# Reading a minibinder interface, mutation by mutation

The target is a DUF5082 domain-containing protein from Eubacteriales: MAGIYWYECRIEEAQRKIASLKDKLDNLNSMKSEVSNGADITQGQIEKKRKTAKDLLMMESRLPLVRSLNDKVQENVDDTFRYNMLSKFDDADAEVNSAIHKVQEEIEEQNEIIRQCRLEIIRIQEEERREAARRESERNKI

The starting design is a 66-residue minibinder: MSKKSSPLADLFGRALIKAIQNGRFAKEAIRAFIKLVVDDEDGNPDTPPDSPAGKRLRKQAEEIVK

Folding the sequences together gives this model.
């Protein structure tokens, strides 16, 4: 009686927590998508800047020295700028992934609680059936 | 299968881009934002911007950008 009801209440509590954890997981997955999107936007902005500077140089380069200096600046800025900014997006992705994994572990813990509670309910119901059968057998004695 | 953008995720994405491009990126700020999302009362991907959780996240994003 109180045992079955108590385990049923625990199952409902765990199910509510799983629903809350799944909402958090959806938000974290959306954040992960925004990290990838931000990296793509940033890389596109870097490429647009590089193309604009190259186009301006082609229009203005009448002096070989100016062209040579601009090529060196473009090489250094492009490599260093790209590496530094894109590596920060990778760092953000790693942090979001770590949080995703922790939430997934919490969901599995709640699922295990539910499984254990259901097993206990089955054990109690089986004992009640055995007790009812024993009482019926005792009633049939003269 | 969901394509709906979360207001919290959109705020995070905009703040992240600005922080990285302005040289203000810090792992601690990302962890603080994630903690607000994970520990928040509802953890709802559609948390309204005017809710207590939405206001805290907007303030956090503004700190990251500034």
């Amino acid at each position: 009686m109180a045992g079955i009801y108590w385990y049923e209440c625990r199952i409902e509590e765990a199910q509510r927590k799983i629903a809350s954890l799944k909402d958090k997981l959806d938000n974290l997955n959306s954040m992960k998508s925004e990290v990838s999107n931000g990296a793509d936007i940033t890389q596109g902005q870097i490429e647009k800047k590089r193309k604009t500077a190259k186009d301006l140089l082609m229009m203005e380069s009448r002096l070989p020295l100016v062209r040579s200096l601009n090529d060196k600046v473009q090489e250094n800025v492009d490599d260093t700028f790209r590496y530094n900014m894109l590596s920060k997006f990778d760092d953000a992705d790693a942090e979001v992934n770590s949080a995703i994994h922790k939430v997934q572990e919490e969901i599995e813990e709640q699922n295990e609680i539910i499984r254990q509670c259901r097993l206990e309910i089955i054990r109690i119901q089986e004992e009640e059936r055995r007790e009812a059968a024993r009482r019926e057998s005792e009633r049939n004695k003269i | 299968m969901s394509k709906k953008s979360s207001p919290l995720a959109d705020l995070f994405g905009r703040a992240l881009i600005k922080a990285i491009q302005n040289g203000r990126f810090a792992k601690e700020a990302i962890r603080a934002f994630i903690k607000l999302v994970v520990d928040d009362e509802d953890g709802n991907p559609d948390t309204p911007p005017d809710s207590p959780a939405g206001k805290r996240l907007r303030k956090q994003a503004e700190e990251i950008v500034k």

The site lies on the target's helices and mixes nonpolar, polar and charged side chains. Every structure and binding effect here is computed rather than measured. Residues belong to the binder unless labelled as the target's, and each variant is built on, and compared with, the best design so far.

## The two helices and the turn between them

Problem: I20 and Q21 sit in helix 1, with unknown contacts because the starting design cannot be placed reliably on the target. Would you expect I20D with Q21H to destabilise the complex?

Solution: Yes, the complex is predicted to be destabilised. This variant cannot be placed either, so no contacts explain the result.

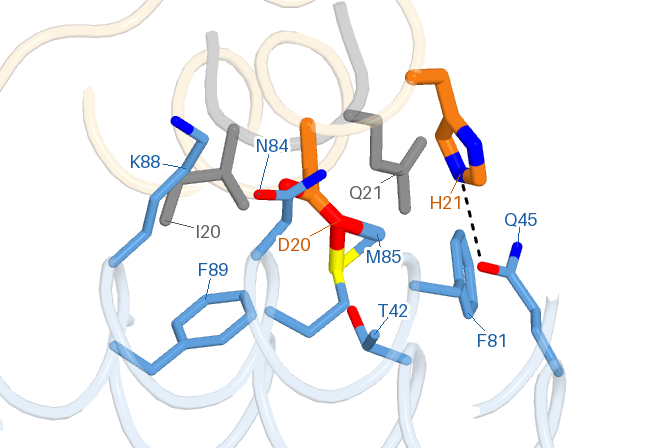
I20D and Q21H near target T42, Q45, M85 and F89, with old side chains gray, new ones orange and target residues blue. Each close-up shows one of several predicted models, with close polar atoms joined by dashes; only those that persist from model to model count as bonds in the text.

Problem: D10, also in helix 1, has no assignable partners. Say what D10R does to the interaction.

Solution: It greatly tightens the predicted interaction and is carried forward. The binder now adopts a defined position, with R10 grazing target E34. Replacing an acid with a base plausibly relieves repulsion from that glutamate.

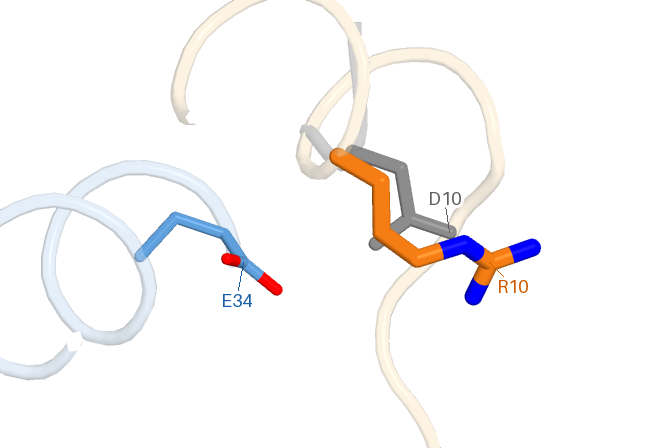
D10R beside target E34.

Problem: A9 in helix 1 rests against target S30 and M31. For binding, is the A9L variant an upgrade or a downgrade?

Solution: A large predicted downgrade. The binder's placement becomes uncertain, perhaps because leucine overfills a space suited to alanine's methyl group.

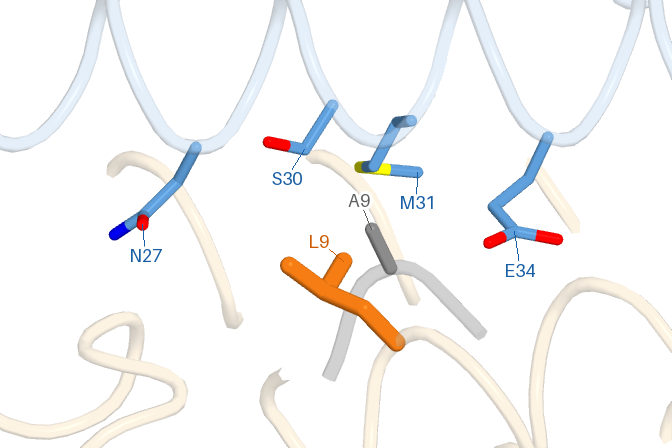
A9L among target N27, S30, M31 and E34.

Problem: F33 in helix 2 leans on target M31. Indicate whether F33V raises, lowers, or preserves binding.

Solution: It sharply lowers computed binding, leaving no dependable arrangement. Valine is probably too short to replace an aromatic ring against the methionine.

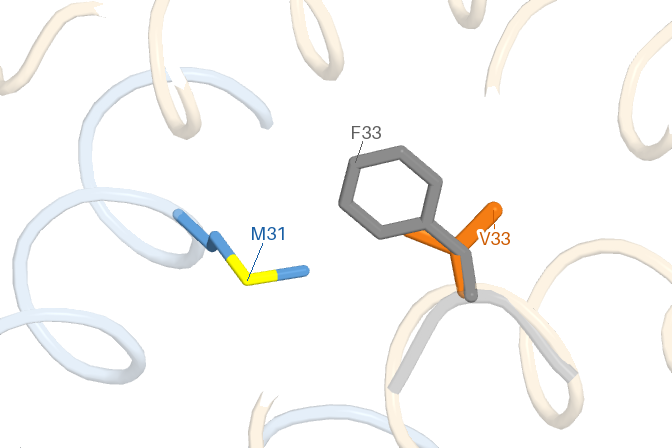
F33V beside target M31.

Problem: I20 nestles against target M85, K88 and F89. Would you expect I20E to destabilise the complex?

Solution: Yes, the modelled complex is severely destabilised and loses its defined geometry. Despite the nearby lysine, burying a charge against methionine and phenylalanine is likely costly.

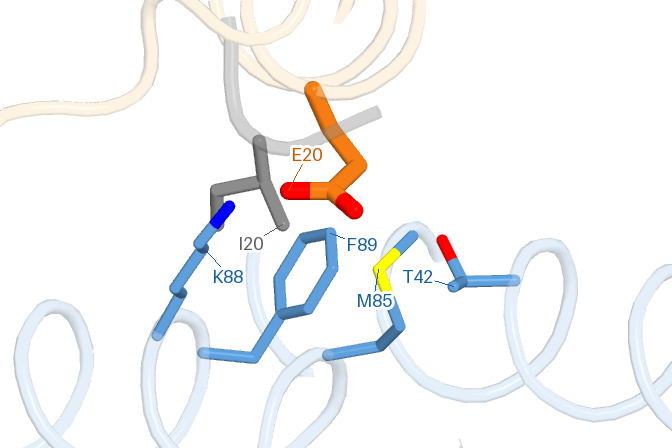
I20E near target M85, K88 and F89.

Problem: F25, in the loop between the helices, touches target K88 and D91, while V37 in helix 2 touches target N27 and M31. Say what F25Y with V37I does to the interaction.

Solution: The pair tightens the predicted interaction, and both mutations are kept. Y25 retains the ring's contacts and adds hydrogen bonds to target D91 and the backbone of target A92. I37 lies against target L28 and M31. Among other shifts, the D40 backbone gains a hydrogen bond to target K24. The added hydroxyl, the larger aliphatic side chain or both may be responsible.

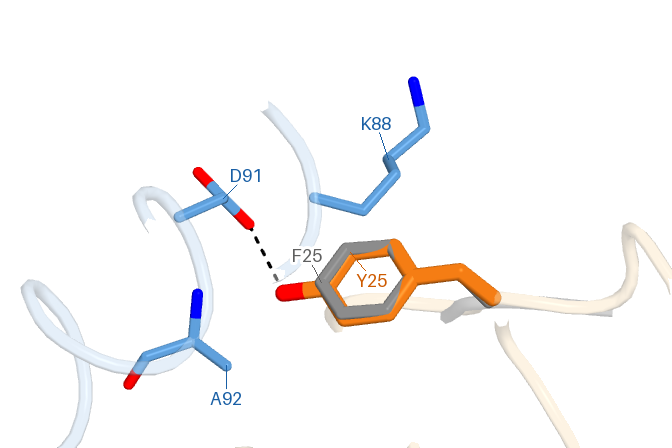
F25Y with target K88, D91 and A92.

## The polar edges

Problem: Q21 hydrogen-bonds to target T42 and Q45. Is the Q21D variant an upgrade or a downgrade?

Solution: A steep downgrade in predicted binding, with no trustworthy placement. Aspartate is shorter and lacks glutamine's hydrogen-bond donor, so it probably cannot serve both partners.

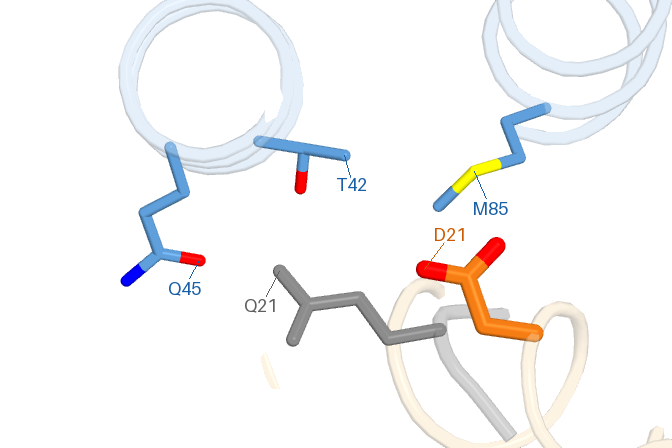
Q21D near target T42, Q45 and M85, with the two designs superimposed.

Problem: K27 in helix 2 forms a salt bridge with target D91 and lies along target E95. Indicate whether K27M raises, lowers, or preserves binding.

Solution: It lowers predicted binding substantially. M27 touches both acids but cannot form a salt bridge, and Y25 loses contact with target D91. This acidic patch seems to prefer a positive partner.

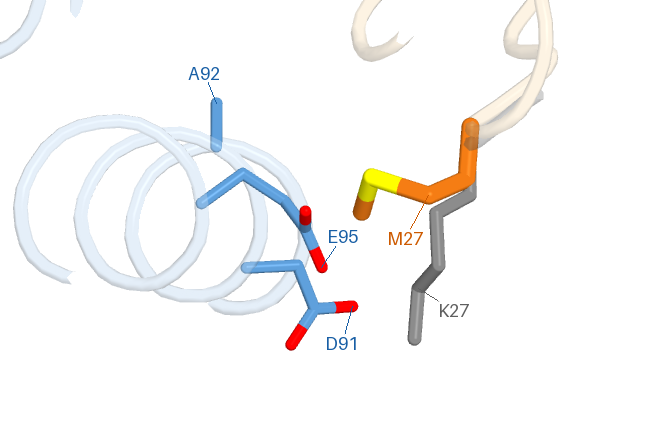
K27M beside target D91, A92 and E95.

Problem: Return to Q21 and its hydrogen bonds with target T42 and Q45. Would you expect Q21L to destabilise the complex?

Solution: Yes, strong destabilisation is predicted, and the binder's position becomes unclear. Leucine's side chain cannot hydrogen-bond. Together with Q21D, this suggests that the amide itself matters.

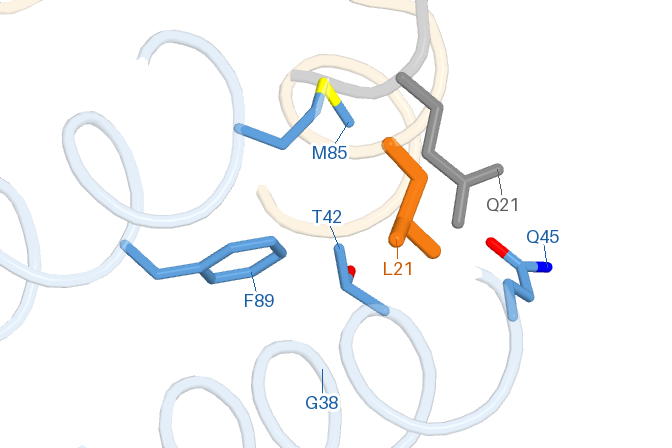
Q21L near target T42, Q45, M85 and F89.

## The nonpolar face of helix 1

Problem: I20 contacts target M85, K88 and F89. Say what I20Y does to the interaction.

Solution: It greatly loosens the computed interaction, and no clear binding mode remains. A rigid aromatic ring with a polar tip may fit poorly where compact isoleucine sits.

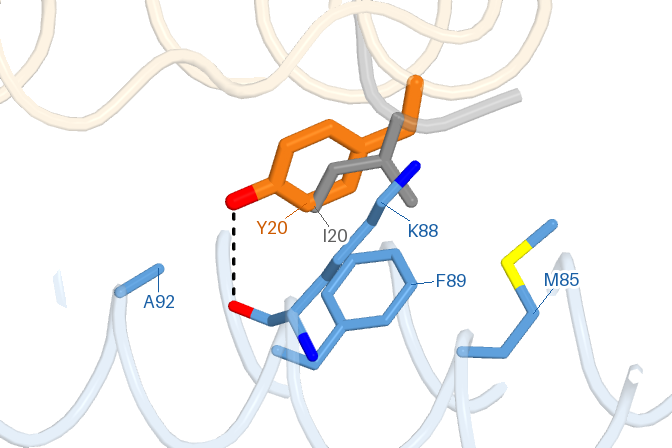
I20Y among target M85, K88, F89 and A92.

Problem: L16 meets target V35, F89 and A92, one helical turn from where I20 meets target M85, K88 and F89. Is L16N with I20W an upgrade or a downgrade?

Solution: A major predicted downgrade, without a reliable bound structure. Asparagine brings polarity to a greasy surface and tryptophan adds bulk, but their effects cannot be separated.

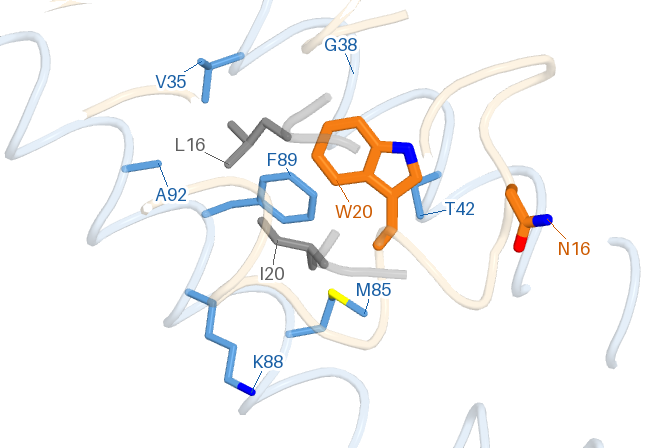
L16N and I20W near target V35, M85, F89 and A92.

## The loop after helix 2 and the helical face

Problem: G43, in the loop after helix 2, only brushes target S20, D23 and K24. Indicate whether G43V raises, lowers, or preserves binding.

Solution: It raises predicted binding and joins the best design so far. V43 merely skims target N27, but V38 gains packing against target L28 and V103. Meanwhile, target D91 loses its hydrogen bond with Y25 and its salt bridge with K27, and L16 leaves target F89. The benefit may be indirect, with valine restricting a flexible loop.

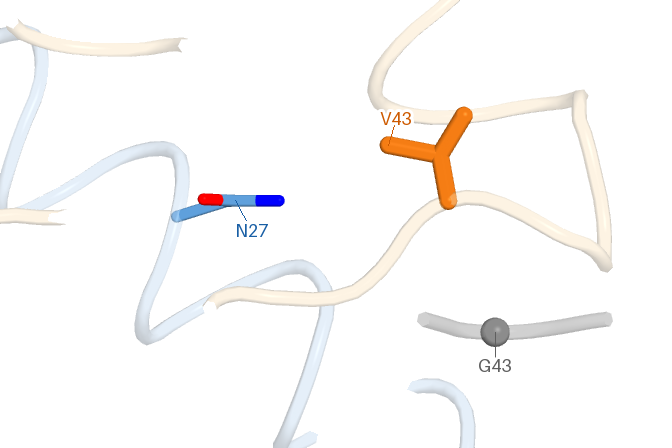
G43V beside target N27, with the two designs superimposed.

Problem: I20 still rests on target M85, K88 and F89. Would you expect I20A to destabilise the complex?

Solution: Yes, the modelled complex is much less stable. A20 touches target M85 and F89 but misses target K88. Hydrogen bonds from Q21 to target T42 and from Y25 to target A92 disappear, although Y25 regains one to target D91. Alanine probably underfills the space and unsettles its neighbours.

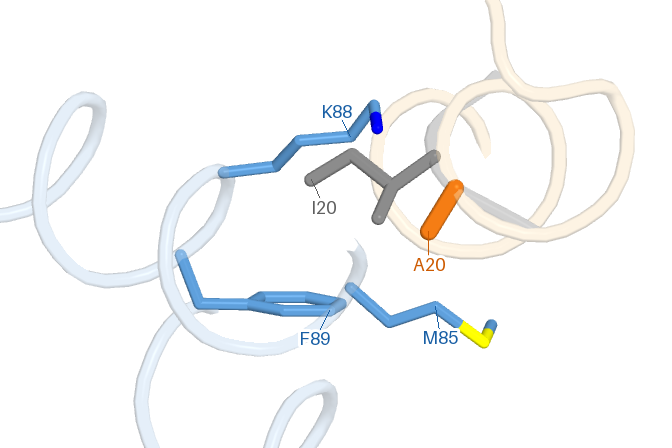
I20A against target M85, K88 and F89.

Problem: Loop residue E41 makes glancing contact with target K24. Say what E41Y does to the interaction.

Solution: It loosens the predicted interaction considerably. Y41 makes the same faint contact and L16 regains target F89, so the contacts do not explain the drop. Lost long-range attraction to the lysine is one possibility.

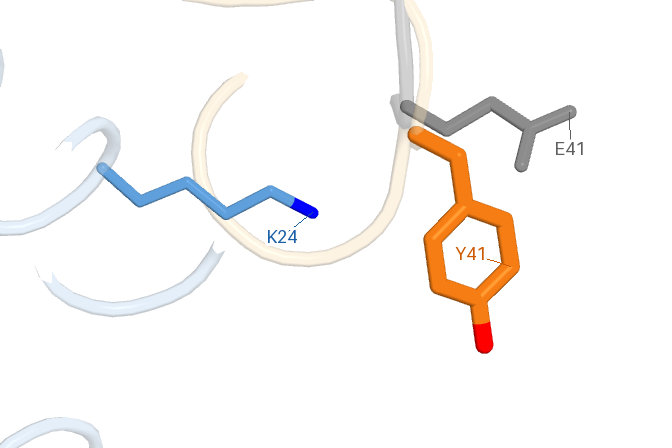
E41Y beside target K24.

Problem: V38 in helix 2 presses against target L28 and V103, and its backbone hydrogen-bonds to target K24. Loop residue P45 rests on target D23 and N27. Is V38D with P45R an upgrade or a downgrade?

Solution: A large computed downgrade. D38 keeps the backbone bond and adds a salt bridge to target K24, but gives up the nonpolar contacts. R45 scarcely reaches target D23, and D40 loses its bond to target K24. Lost packing probably outweighs the new charge pair, though neither mutation can be blamed alone.

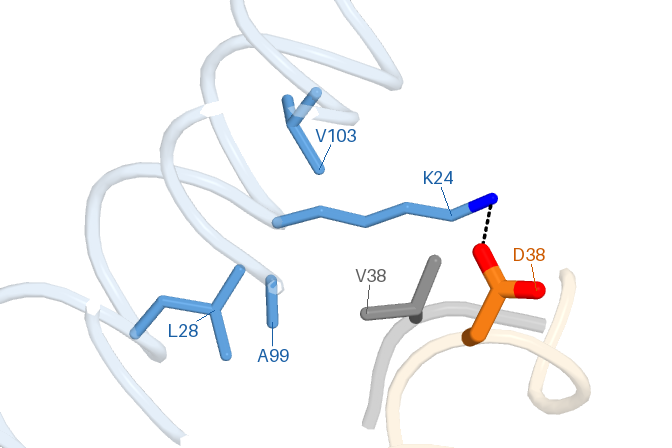
V38D among target K24, L28, A99 and V103.

## Helix 1 and its adjoining turn

Problem: I20 touches target M85, K88 and F89, while Y25 touches target K88 and D91 and hydrogen-bonds to the backbone of target A92. Indicate whether I20A with Y25F raises, lowers, or preserves binding.

Solution: The pair greatly lowers predicted binding. A20 retains only target F89, F25 lies against target K88 and F89 without a hydrogen bond, and Q21 loses target T42. Since I20A alone is already very damaging, the cost of removing the hydroxyl remains uncertain.

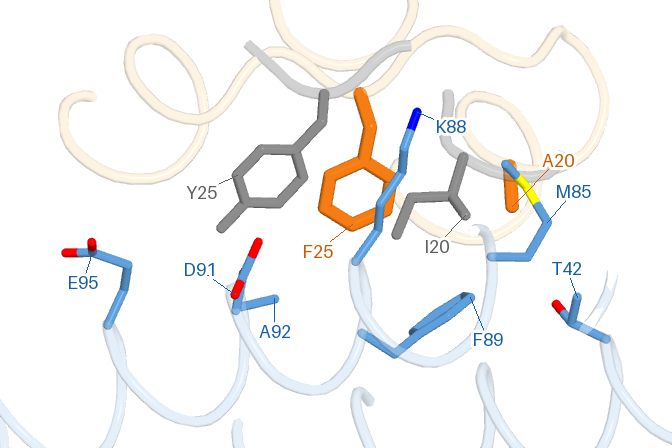
I20A and Y25F near target M85, K88, F89, D91 and A92.

Problem: R10 lightly touches target E34. Would you expect R10K to destabilise the complex?

Solution: No, predicted stability stays about the same, and R10 is retained. K10 grazes the same glutamate, suggesting that charge matters more here than precise shape.

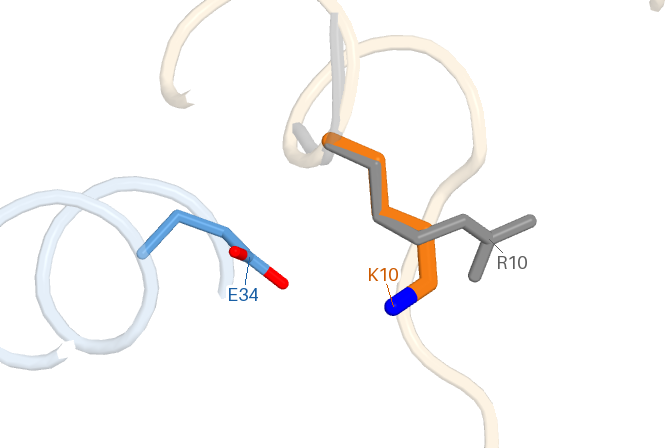
R10K beside target E34.

Problem: I17 in helix 1 sits against target G38 and F89, whereas loop residue R24 has no lasting target contact. Say what I17V with R24K does to the interaction.

Solution: Nothing notable; the modelled interaction holds, and neither mutation is adopted. V17 keeps both partners, K24 remains unengaged, and L16 regains target F89. Both mutations preserve side-chain character, which probably explains the tolerance.

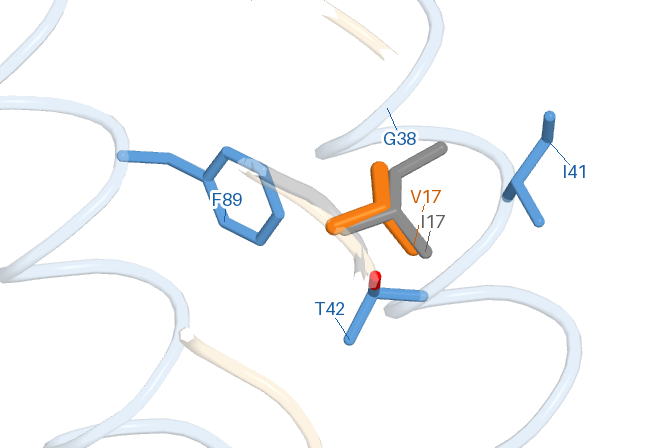
I17V among target G38, I41, T42 and F89.

## What this target wants from a binder

The overall best design carries D10R, F25Y, V37I and G43V: MSKKSSPLARLFGRALIKAIQNGRYAKEAIRAFIKLIVDDEDVNPDTPPDSPAGKRLRKQAEEIVK

It has a confidently modelled interface and is predicted to bind far better than the start.

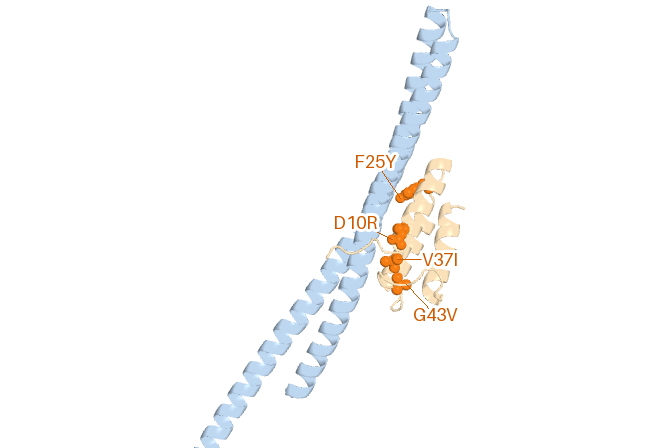
The whole final complex, with the target pale blue, the binder pale orange and side chains that differ from the start as orange spheres.

The predictions favor a closely fitted nonpolar core. A9, F12, F33 and I37 surround target M31, with small alanine preferred to leucine at position 9 and an aromatic ring preferred to valine at 33. L16 covers target V35 and A92, I17 and I20 meet target F89, and V38 reaches target L28 and V103. Position 20 favors a medium-sized aliphatic side chain over the smaller, aromatic and acidic alternatives tried.

Around this core, the predictions favor complementary polar groups: glutamine at 21 for target T42 and Q45, a positive residue at 10 near target E34, and lysine at 27, which in the final model joins R31 in forming salt bridges with target E95. Tyrosine at 25 and isoleucine at 37 are favored as a pair. In the loop after helix 2, valine is preferred to glycine at 43, and glutamate to tyrosine at 41.

The predictions argue against putting charge into the core, crowding or hollowing out its close contacts, and making the polar side chains at 21 and 27 nonpolar.